# Redesigning a minibinder against a cytidyltransferase-like protein

The target is a cytidyltransferase-like domain-containing protein from Alphaproteobacteria.

Target sequence: MDNLVLVSGGFDPLHSGHIALINEAAKHGEVIVLLNSDNWLRNKKGKEFLSFKERKIIMNSIKKVIDVIGFDDTDKTCIDGIKKTIKKYPDRVIKFANGGDRNNNTTPEVTFCLKNNVENLWGIGGDFKMNSSSWILENWTKIKGKVS

Starting binder: DEKLKKAVKKFFEKNLKKIHSLSAKEIKELAIELLEIVQKFPISSKKFQKFEKVLQELMKMLSNVDKLPPKEELIKKFEEMEKIISQ

Predicted structure:
Amino acid sequence: MDNLVLVSGGFDPLHSGHIALINEAAKHGEVIVLLNSDNWLRNKKGKEFLSFKERKIIMNSIKKVIDVIGFDDTDKTCIDGIKKTIKKYPDRVIKFANGGDRNNNTTPEVTFCLKNNVENLWGIGGDFKMNSSSWILENWTKIKGKVS
Amino acid sequence: DEKLKKAVKKFFEKNLKKIHSLSAKEIKELAIELLEIVQKFPISSKKFQKFEKVLQELMKMLSNVDKLPPKEELIKKFEEMEKIISQ
Repeated sequence: MDNLVLVSGGFDPLHSGHIALINEAAKHGEVIVLLNSDNWLRNKKGKEFLSFKERKIIMNSIKKVIDVIGFDDTDKTCIDGIKKTIKKYPDRVIKFANGGDRNNNTTPEVTFCLKNNVENLWGIGGDFKMNSSSWILENWTKIKGKVS
Repeated sequence: DEKLKKAVKKFFEKNLKKIHSLSAKEIKELAIELLEIVQKFPISSKKFQKFEKVLQELMKMLSNVDKLPPKEELIKKFEEMEKIISQ
């Protein structure tokens, strides 16, 4: 049985950087997406572009993604998603993909993984963040377009 | 910065003398405690970037759940960090 590799985020809107991240994670095992709530997105950038329901359908359609798990992110972490994965797949080796941003390598998720025998993977997906999604949305709104 | 430096110095004063008598598993638990201390304080100084890089290296060494590195390698990282924070 292959390892499970957890990748977390809002993925809103999805873009090619997210696909590159998932493809890189897939080199380490079968990819599970830990998908952030609409409320998390509202707190981060004011409004979700696509609802959780829409984003879950989209993420489940990605060839290398075997499951998409929503979680409680009120503490601004994805630890609940990691816990849910451990419960759902108790016989699988689980790895957590930490992003390429060096400032994120001392997160509460890293500590949780160390305490719970979840291997931390480092440098997965380069420097892409939700900021790339935010840039796309900002660029779209600058065309003065009305939604028809 | 000064609150972080003080907290980290206290951590090393408490734990470094006995570190050679600890198992690799016990040293991993100390590394987790140190990480939790560091997480309580915002990082604002370039001096602490070097300290954090060594801490990240230690966390990467501890990432393999099936195999801990030799404890001497872990202790070396702790001593390196203590040296950085003492200056």

All structures and binding changes here reflect a computer model's assessment of each variant's interface, not measurements.

1. I32L changes a residue in the binder's second helix that rests against the target's L114 and K115. The variant ranks worse than the starting design, which stays as the template, and the model cannot place it reliably. Leucine is just as hydrophobic but branches farther from the backbone, so shape probably matters here.

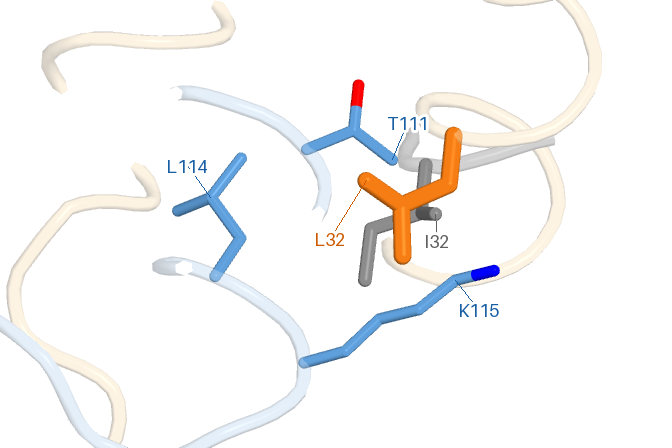
I32L beside target T111, L114 and K115, with the old side chain in gray, the new one in orange and target residues in blue. The close-ups each come from a single predicted structure, whose polar contacts are dashed; some don't hold up in repeat predictions, and the text doesn't count them.

2. L62K replaces a leucine in the third helix that only grazes target L114. Predicted binding is worse, and the binder's placement becomes uncertain. A charge may be costly beside that hydrophobic side chain, or the leucine may help hold the binder's own helices together.

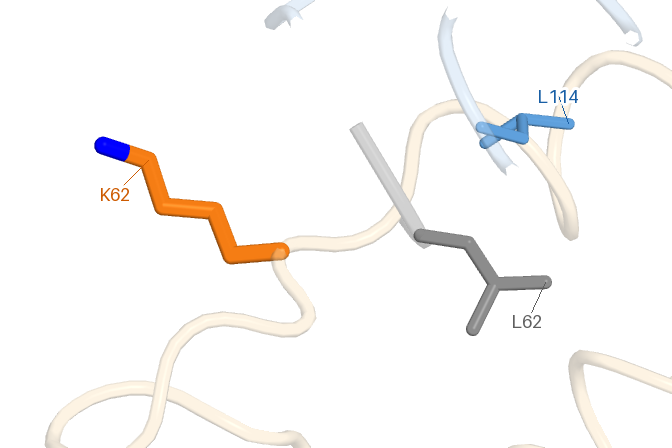
L62K near target L114, with the variant overlaid on the earlier pose.

3. L35Y+E36D alters neighbors in the second helix. L35 lies against target T106 and T111, while E36 touches T111 and forms a salt bridge with K115. The pair ranks worse, with no dependable docking arrangement. Tyrosine could crowd the threonines, and the shorter aspartate could fall short of the lysine.

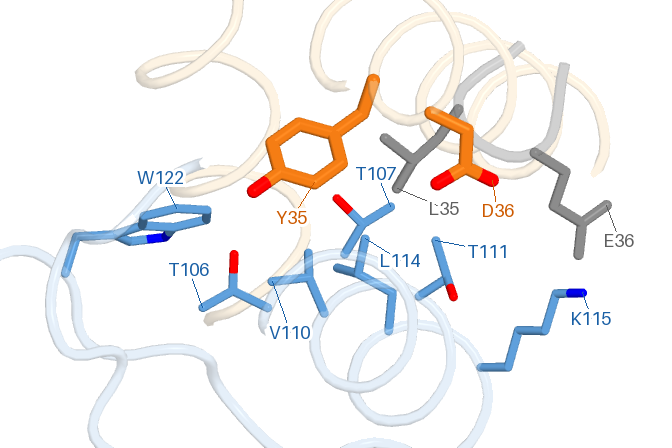
L35Y+E36D with target T106, T111, K115 and nearby residues.

4. E29K+S44Y involves a second-helix residue and a loop residue, neither in lasting contact with the target. The ranking is about the same, and the template stays. The new side chains also remain clear of the target, which likely explains why a charge reversal and an added ring matter so little.

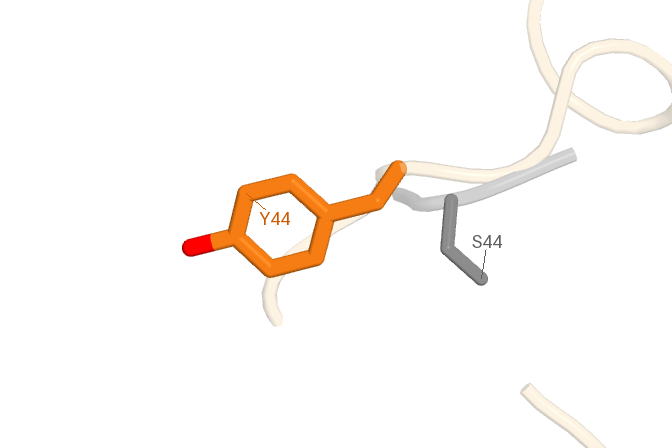
S44Y, with no target residue close enough to draw.

5. K28Y+S63A changes a hydrogen-bonding residue on each of two helices. K28 leans on target L114 and bonds to its backbone, and S63 bonds to target W122. This variant is predicted to bind worse, and its position is unresolved. Alanine has no hydroxyl, and tyrosine is unlikely to reproduce the lysine's reach and flexibility, so either could be responsible.

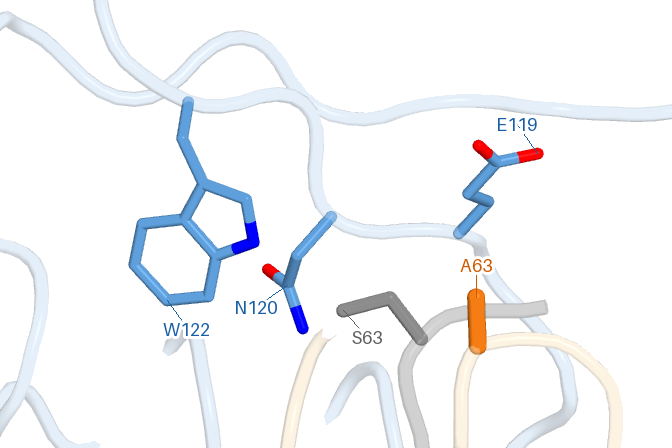
S63A with target E119, N120 and W122.

6. V65P sits in the loop after the third helix, where valine touches target N117. It ranks better and becomes the template. Proline keeps that contact and also reaches target E119. Nearby, binder N64 now meets E119, and binder S63 gains a backbone-to-backbone hydrogen bond with N120. Proline's ring restricts the backbone, plausibly holding the loop in a shape that suits this target strand.

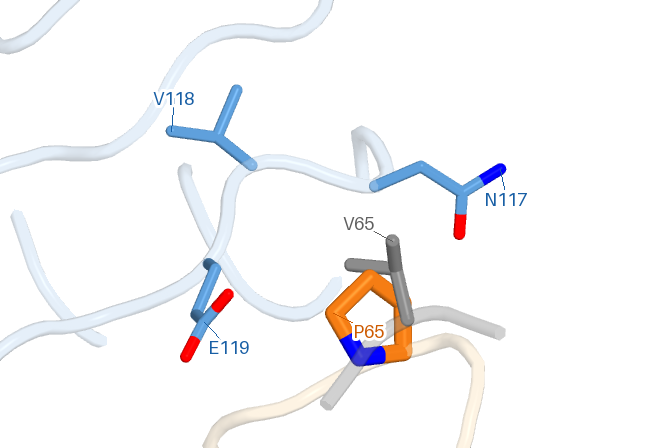
V65P beside target N117, V118 and E119.

7. A24S+E29K changes two second-helix residues that make no consistent contact with the target. Predicted binding is essentially unchanged, so neither substitution is kept. Both positions stay out of the interface, and the binder again appears indifferent to the charge at 29.

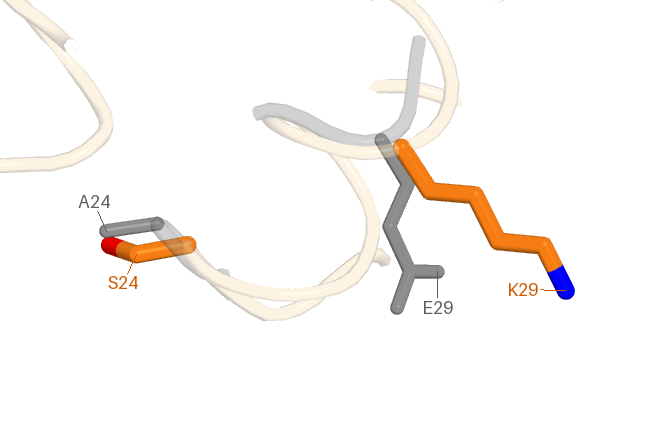
A24S+E29K, with no target residue within drawing range.

8. M59D+K60S falls in the third helix. In the template, M59 brushes target N105, L114 and W122, while K60 rests against N105 and W122. The variant ranks far worse and cannot be docked with confidence. Aspartate may put a charge in partly hydrophobic surroundings, and serine lacks the long carbon chain that lets lysine lie along a tryptophan.

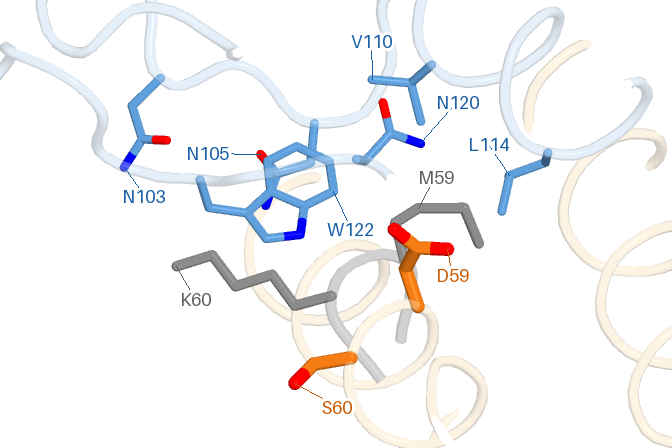
M59D+K60S overlaid on the earlier pose, with target residues including N105, L114 and W122.

9. K28P+K60R replaces the binder lysines that contact target L114 and target N105 and W122, respectively. Predicted binding is far worse, with no trustworthy placement. Proline lacks the backbone NH a helix needs, making it the more obvious suspect, though arginine's contribution cannot be separated.

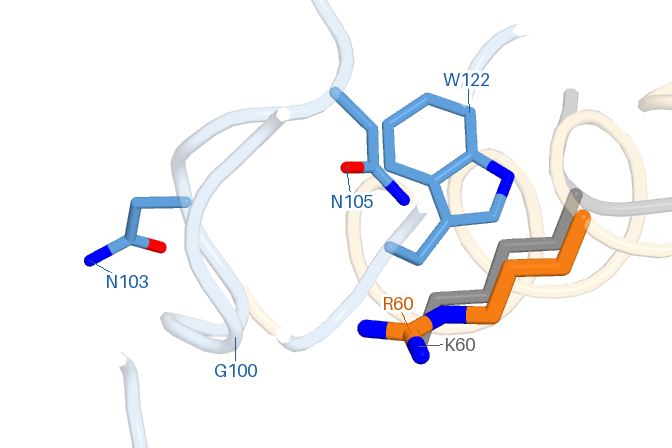
K60R with target G100, N103, N105 and W122.

10. I32L+L35G changes the second-helix residues that cover target L114 and K115, and T106 and T111. The result ranks far worse, and the model settles on no clear complex. I32L was already unfavorable in the starting design. Glycine probably adds to the damage by leaving a gap and loosening the helix.

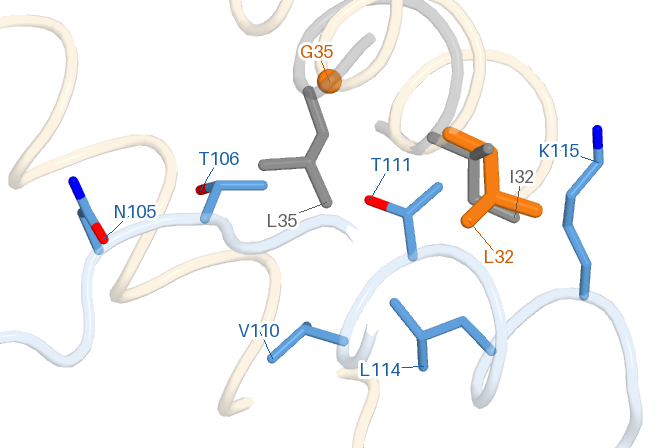
I32L+L35G with target residues including T106, T111, L114 and K115.

11. L35F changes only the leucine against target T106 and T111. It is predicted to bind worse, leaving the docking in doubt. Together with the earlier tyrosine variant, this suggests that the space beside the threonines does not suit a rigid aromatic ring.

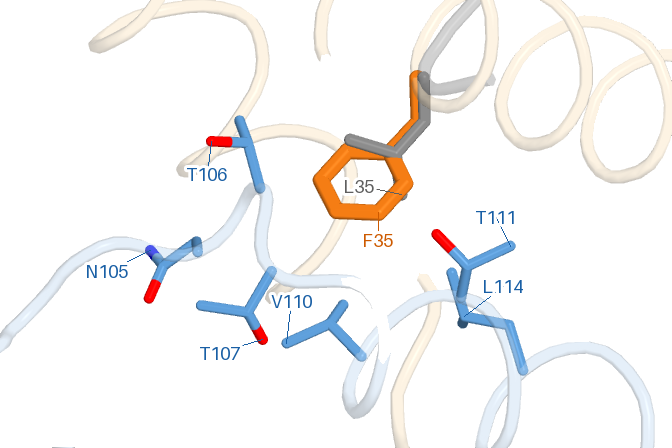
L35F overlaid on the earlier pose, with target T106, T111 and their neighbors.

12. L35E+L62I pairs that same position with the leucine at the edge of target L114. The variant ranks level with the template and is not adopted. E35 keeps the contact with target T111 but loses T106, while I62 sits more firmly against L114. Position 35 may therefore accept a flexible side chain of moderate size, even a charged one, although a gain at 62 could be hiding a loss.

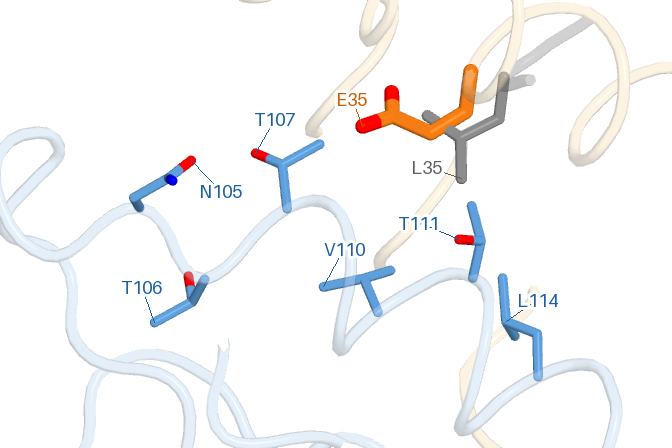
L35E with target T106, T111 and surrounding residues.

13. D1S+Q56S changes the binder's first residue, which has no persistent target contact, and a third-helix glutamine touching target N105. The pair is predicted to bind better, and both substitutions join V65P in the template. S56 still touches N105, and S1 stays away from the target. A smaller side chain may fit more comfortably against that target loop, but the contacts neither explain the gain nor show which substitution provides it.

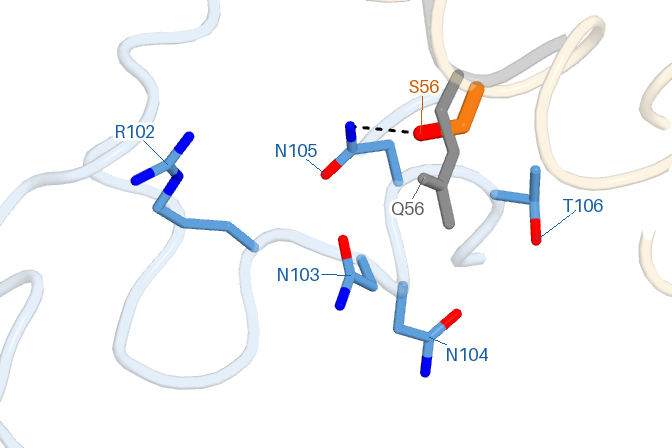
Q56S beside the target stretch from R102 to T106.

14. K28L+S63A replaces the lysine against target L114 and a serine that now touches target N120 and W122 and hydrogen-bonds to both. The variant ranks far worse. The binder adopts a different pose, in which neither new residue keeps hold of the target. Both variants carrying S63A have fared poorly, but each also changes K28, so the serine's importance remains an inference.

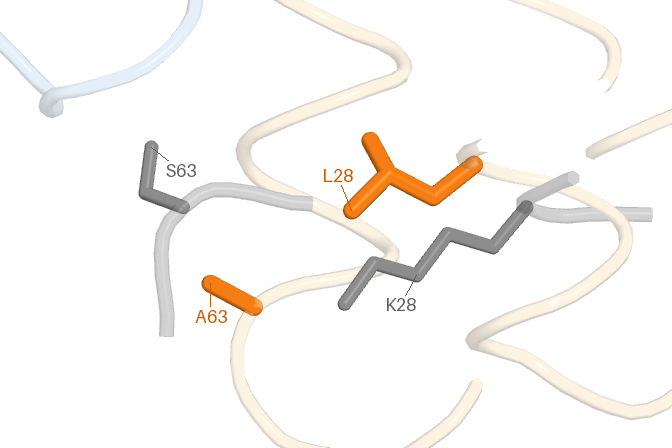
K28L+S63A with the old binder overlaid on the new pose and no target residue near enough to draw.

15. L55T+P65W changes a third-helix leucine touching target T106 and the loop proline against N117 and E119. Predicted binding is far worse, and no reliable arrangement emerges. Tryptophan gives up proline's backbone restraint and adds considerable bulk, while threonine is less favorable in a helix than leucine. Either could unsettle the interface.

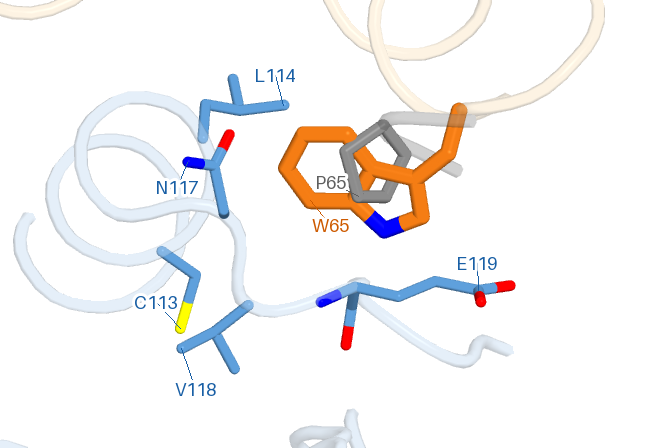
P65W with target residues including N117, V118 and E119.

16. Q39H replaces a second-helix glutamine that hydrogen-bonds to target T111 and to the backbone of T106 and T107. It ranks worse. Histidine keeps those bonds and adds close contact with target T106, T107 and P108, while binder E36 loses touch with T111. The contacts do not readily explain the drop, though the stiffer ring may nudge the helix out of position.

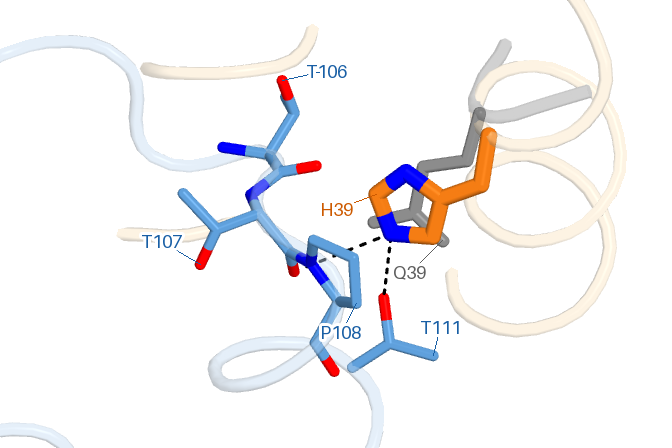
Q39H with target T106, T107, P108 and T111.

17. I32K revisits the isoleucine against target L114 and K115. This variant is predicted to bind far worse, and its location on the target is unclear. Lysine likely spoils a hydrophobic fit while bringing a positive charge near K115. With leucine also unfavorable, the site seems to need isoleucine's shape as well as its nonpolar character.

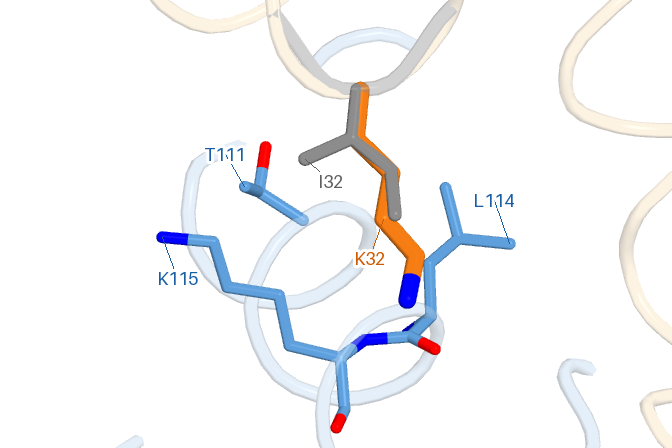
I32K overlaid on the earlier pose, near target T111, L114 and K115.

18. E36Y+L62D changes the glutamate that touches target T111 and pairs with K115, along with the leucine skimming L114. The ranking is far worse, without a credible docked structure. Tyrosine cannot make the salt bridge, and aspartate puts a charge at 62, where lysine fared poorly and isoleucine was tolerated. Both may contribute.

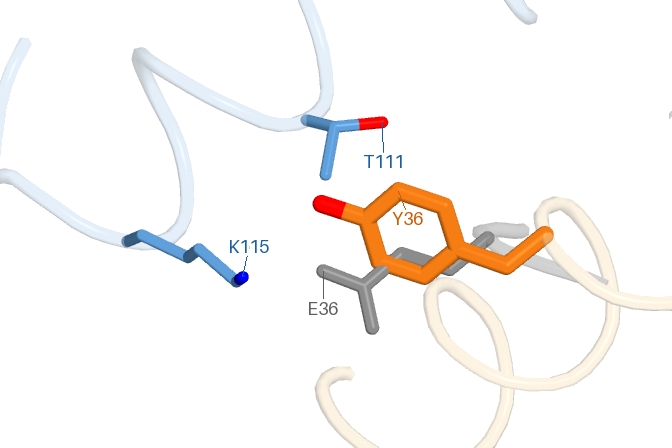
E36Y overlaid on the earlier pose, with target T111 and K115.

19. M59A+N64R replaces a methionine now resting on target V110 and the loop asparagine next to target E119. The variant ranks far better, and both substitutions are kept. A59 makes only light contact with target V110, L114 and W122, and R64 lies against E119. Binder L55 loses its contact with T106, and S63 stops nestling against W122 but keeps its hydrogen bond. Alanine may relieve crowding without the charge that aspartate brought, and arginine may complement the acidic E119, although no salt bridge is predicted. Neither substitution can take the credit alone.

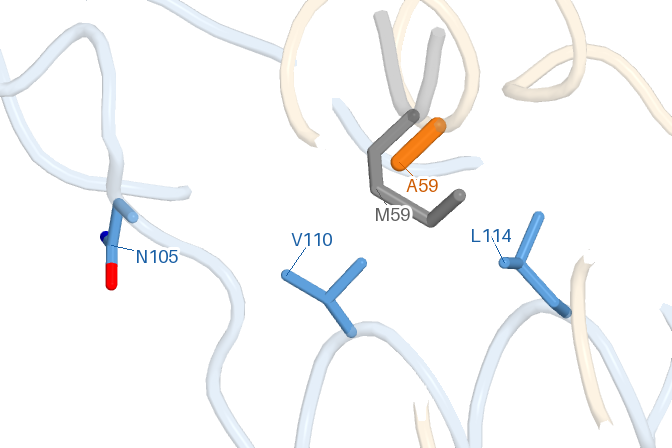
M59A with target N105, V110 and L114.

The best design overall carries D1S+Q56S+M59A+N64R+V65P. It is predicted to bind far better than the starting design, and its interface is modeled with confidence.

Final binder: SEKLKKAVKKFFEKNLKKIHSLSAKEIKELAIELLEIVQKFPISSKKFQKFEKVLSELAKMLSRPDKLPPKEELIKKFEEMEKIISQ

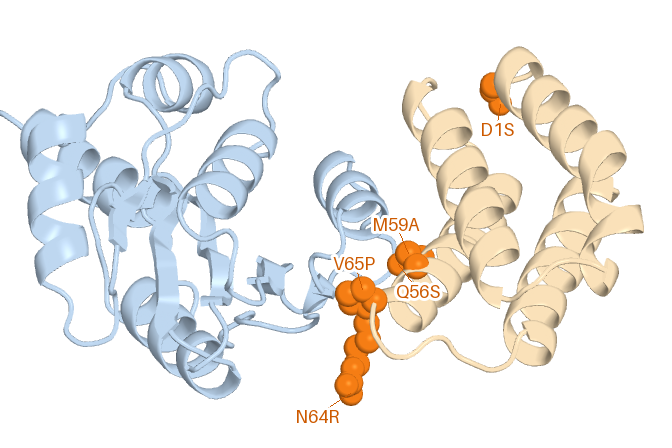
The final complex, with the target in pale blue, the binder in pale orange and side chains that differ from the start as orange spheres.

The predictions favor a binder that holds the target's T106 to K115 region with its second helix. That means isoleucine at 32 against target L114 and K115, and glutamine at 39 bonding to T111 and the backbone of T106 and T107. Position 35, beside target T106, suits leucine and may tolerate glutamate. Binder K28, bonded to the backbone of L114, and E36, paired with K115, also look worth keeping, though neither was changed alone.

Along the target's N117 to W122 stretch, the favored binder residues are proline at 65 against N117 and E119, arginine at 64 beside E119, serine at 63 bonding to N120 and W122, and lysine at 60 along W122. Of these, only the proline's benefit was isolated. Small residues at 56 and 59 accompany predicted gains, and position 62 appears to prefer a hydrophobic side chain.

The predictions argue against leucine or lysine at 32, aromatic rings at 35, histidine at 39 and a charge at 62. Less certainly, they also disfavor aspartate at 59, tryptophan at 65, and proline or glycine within the second helix.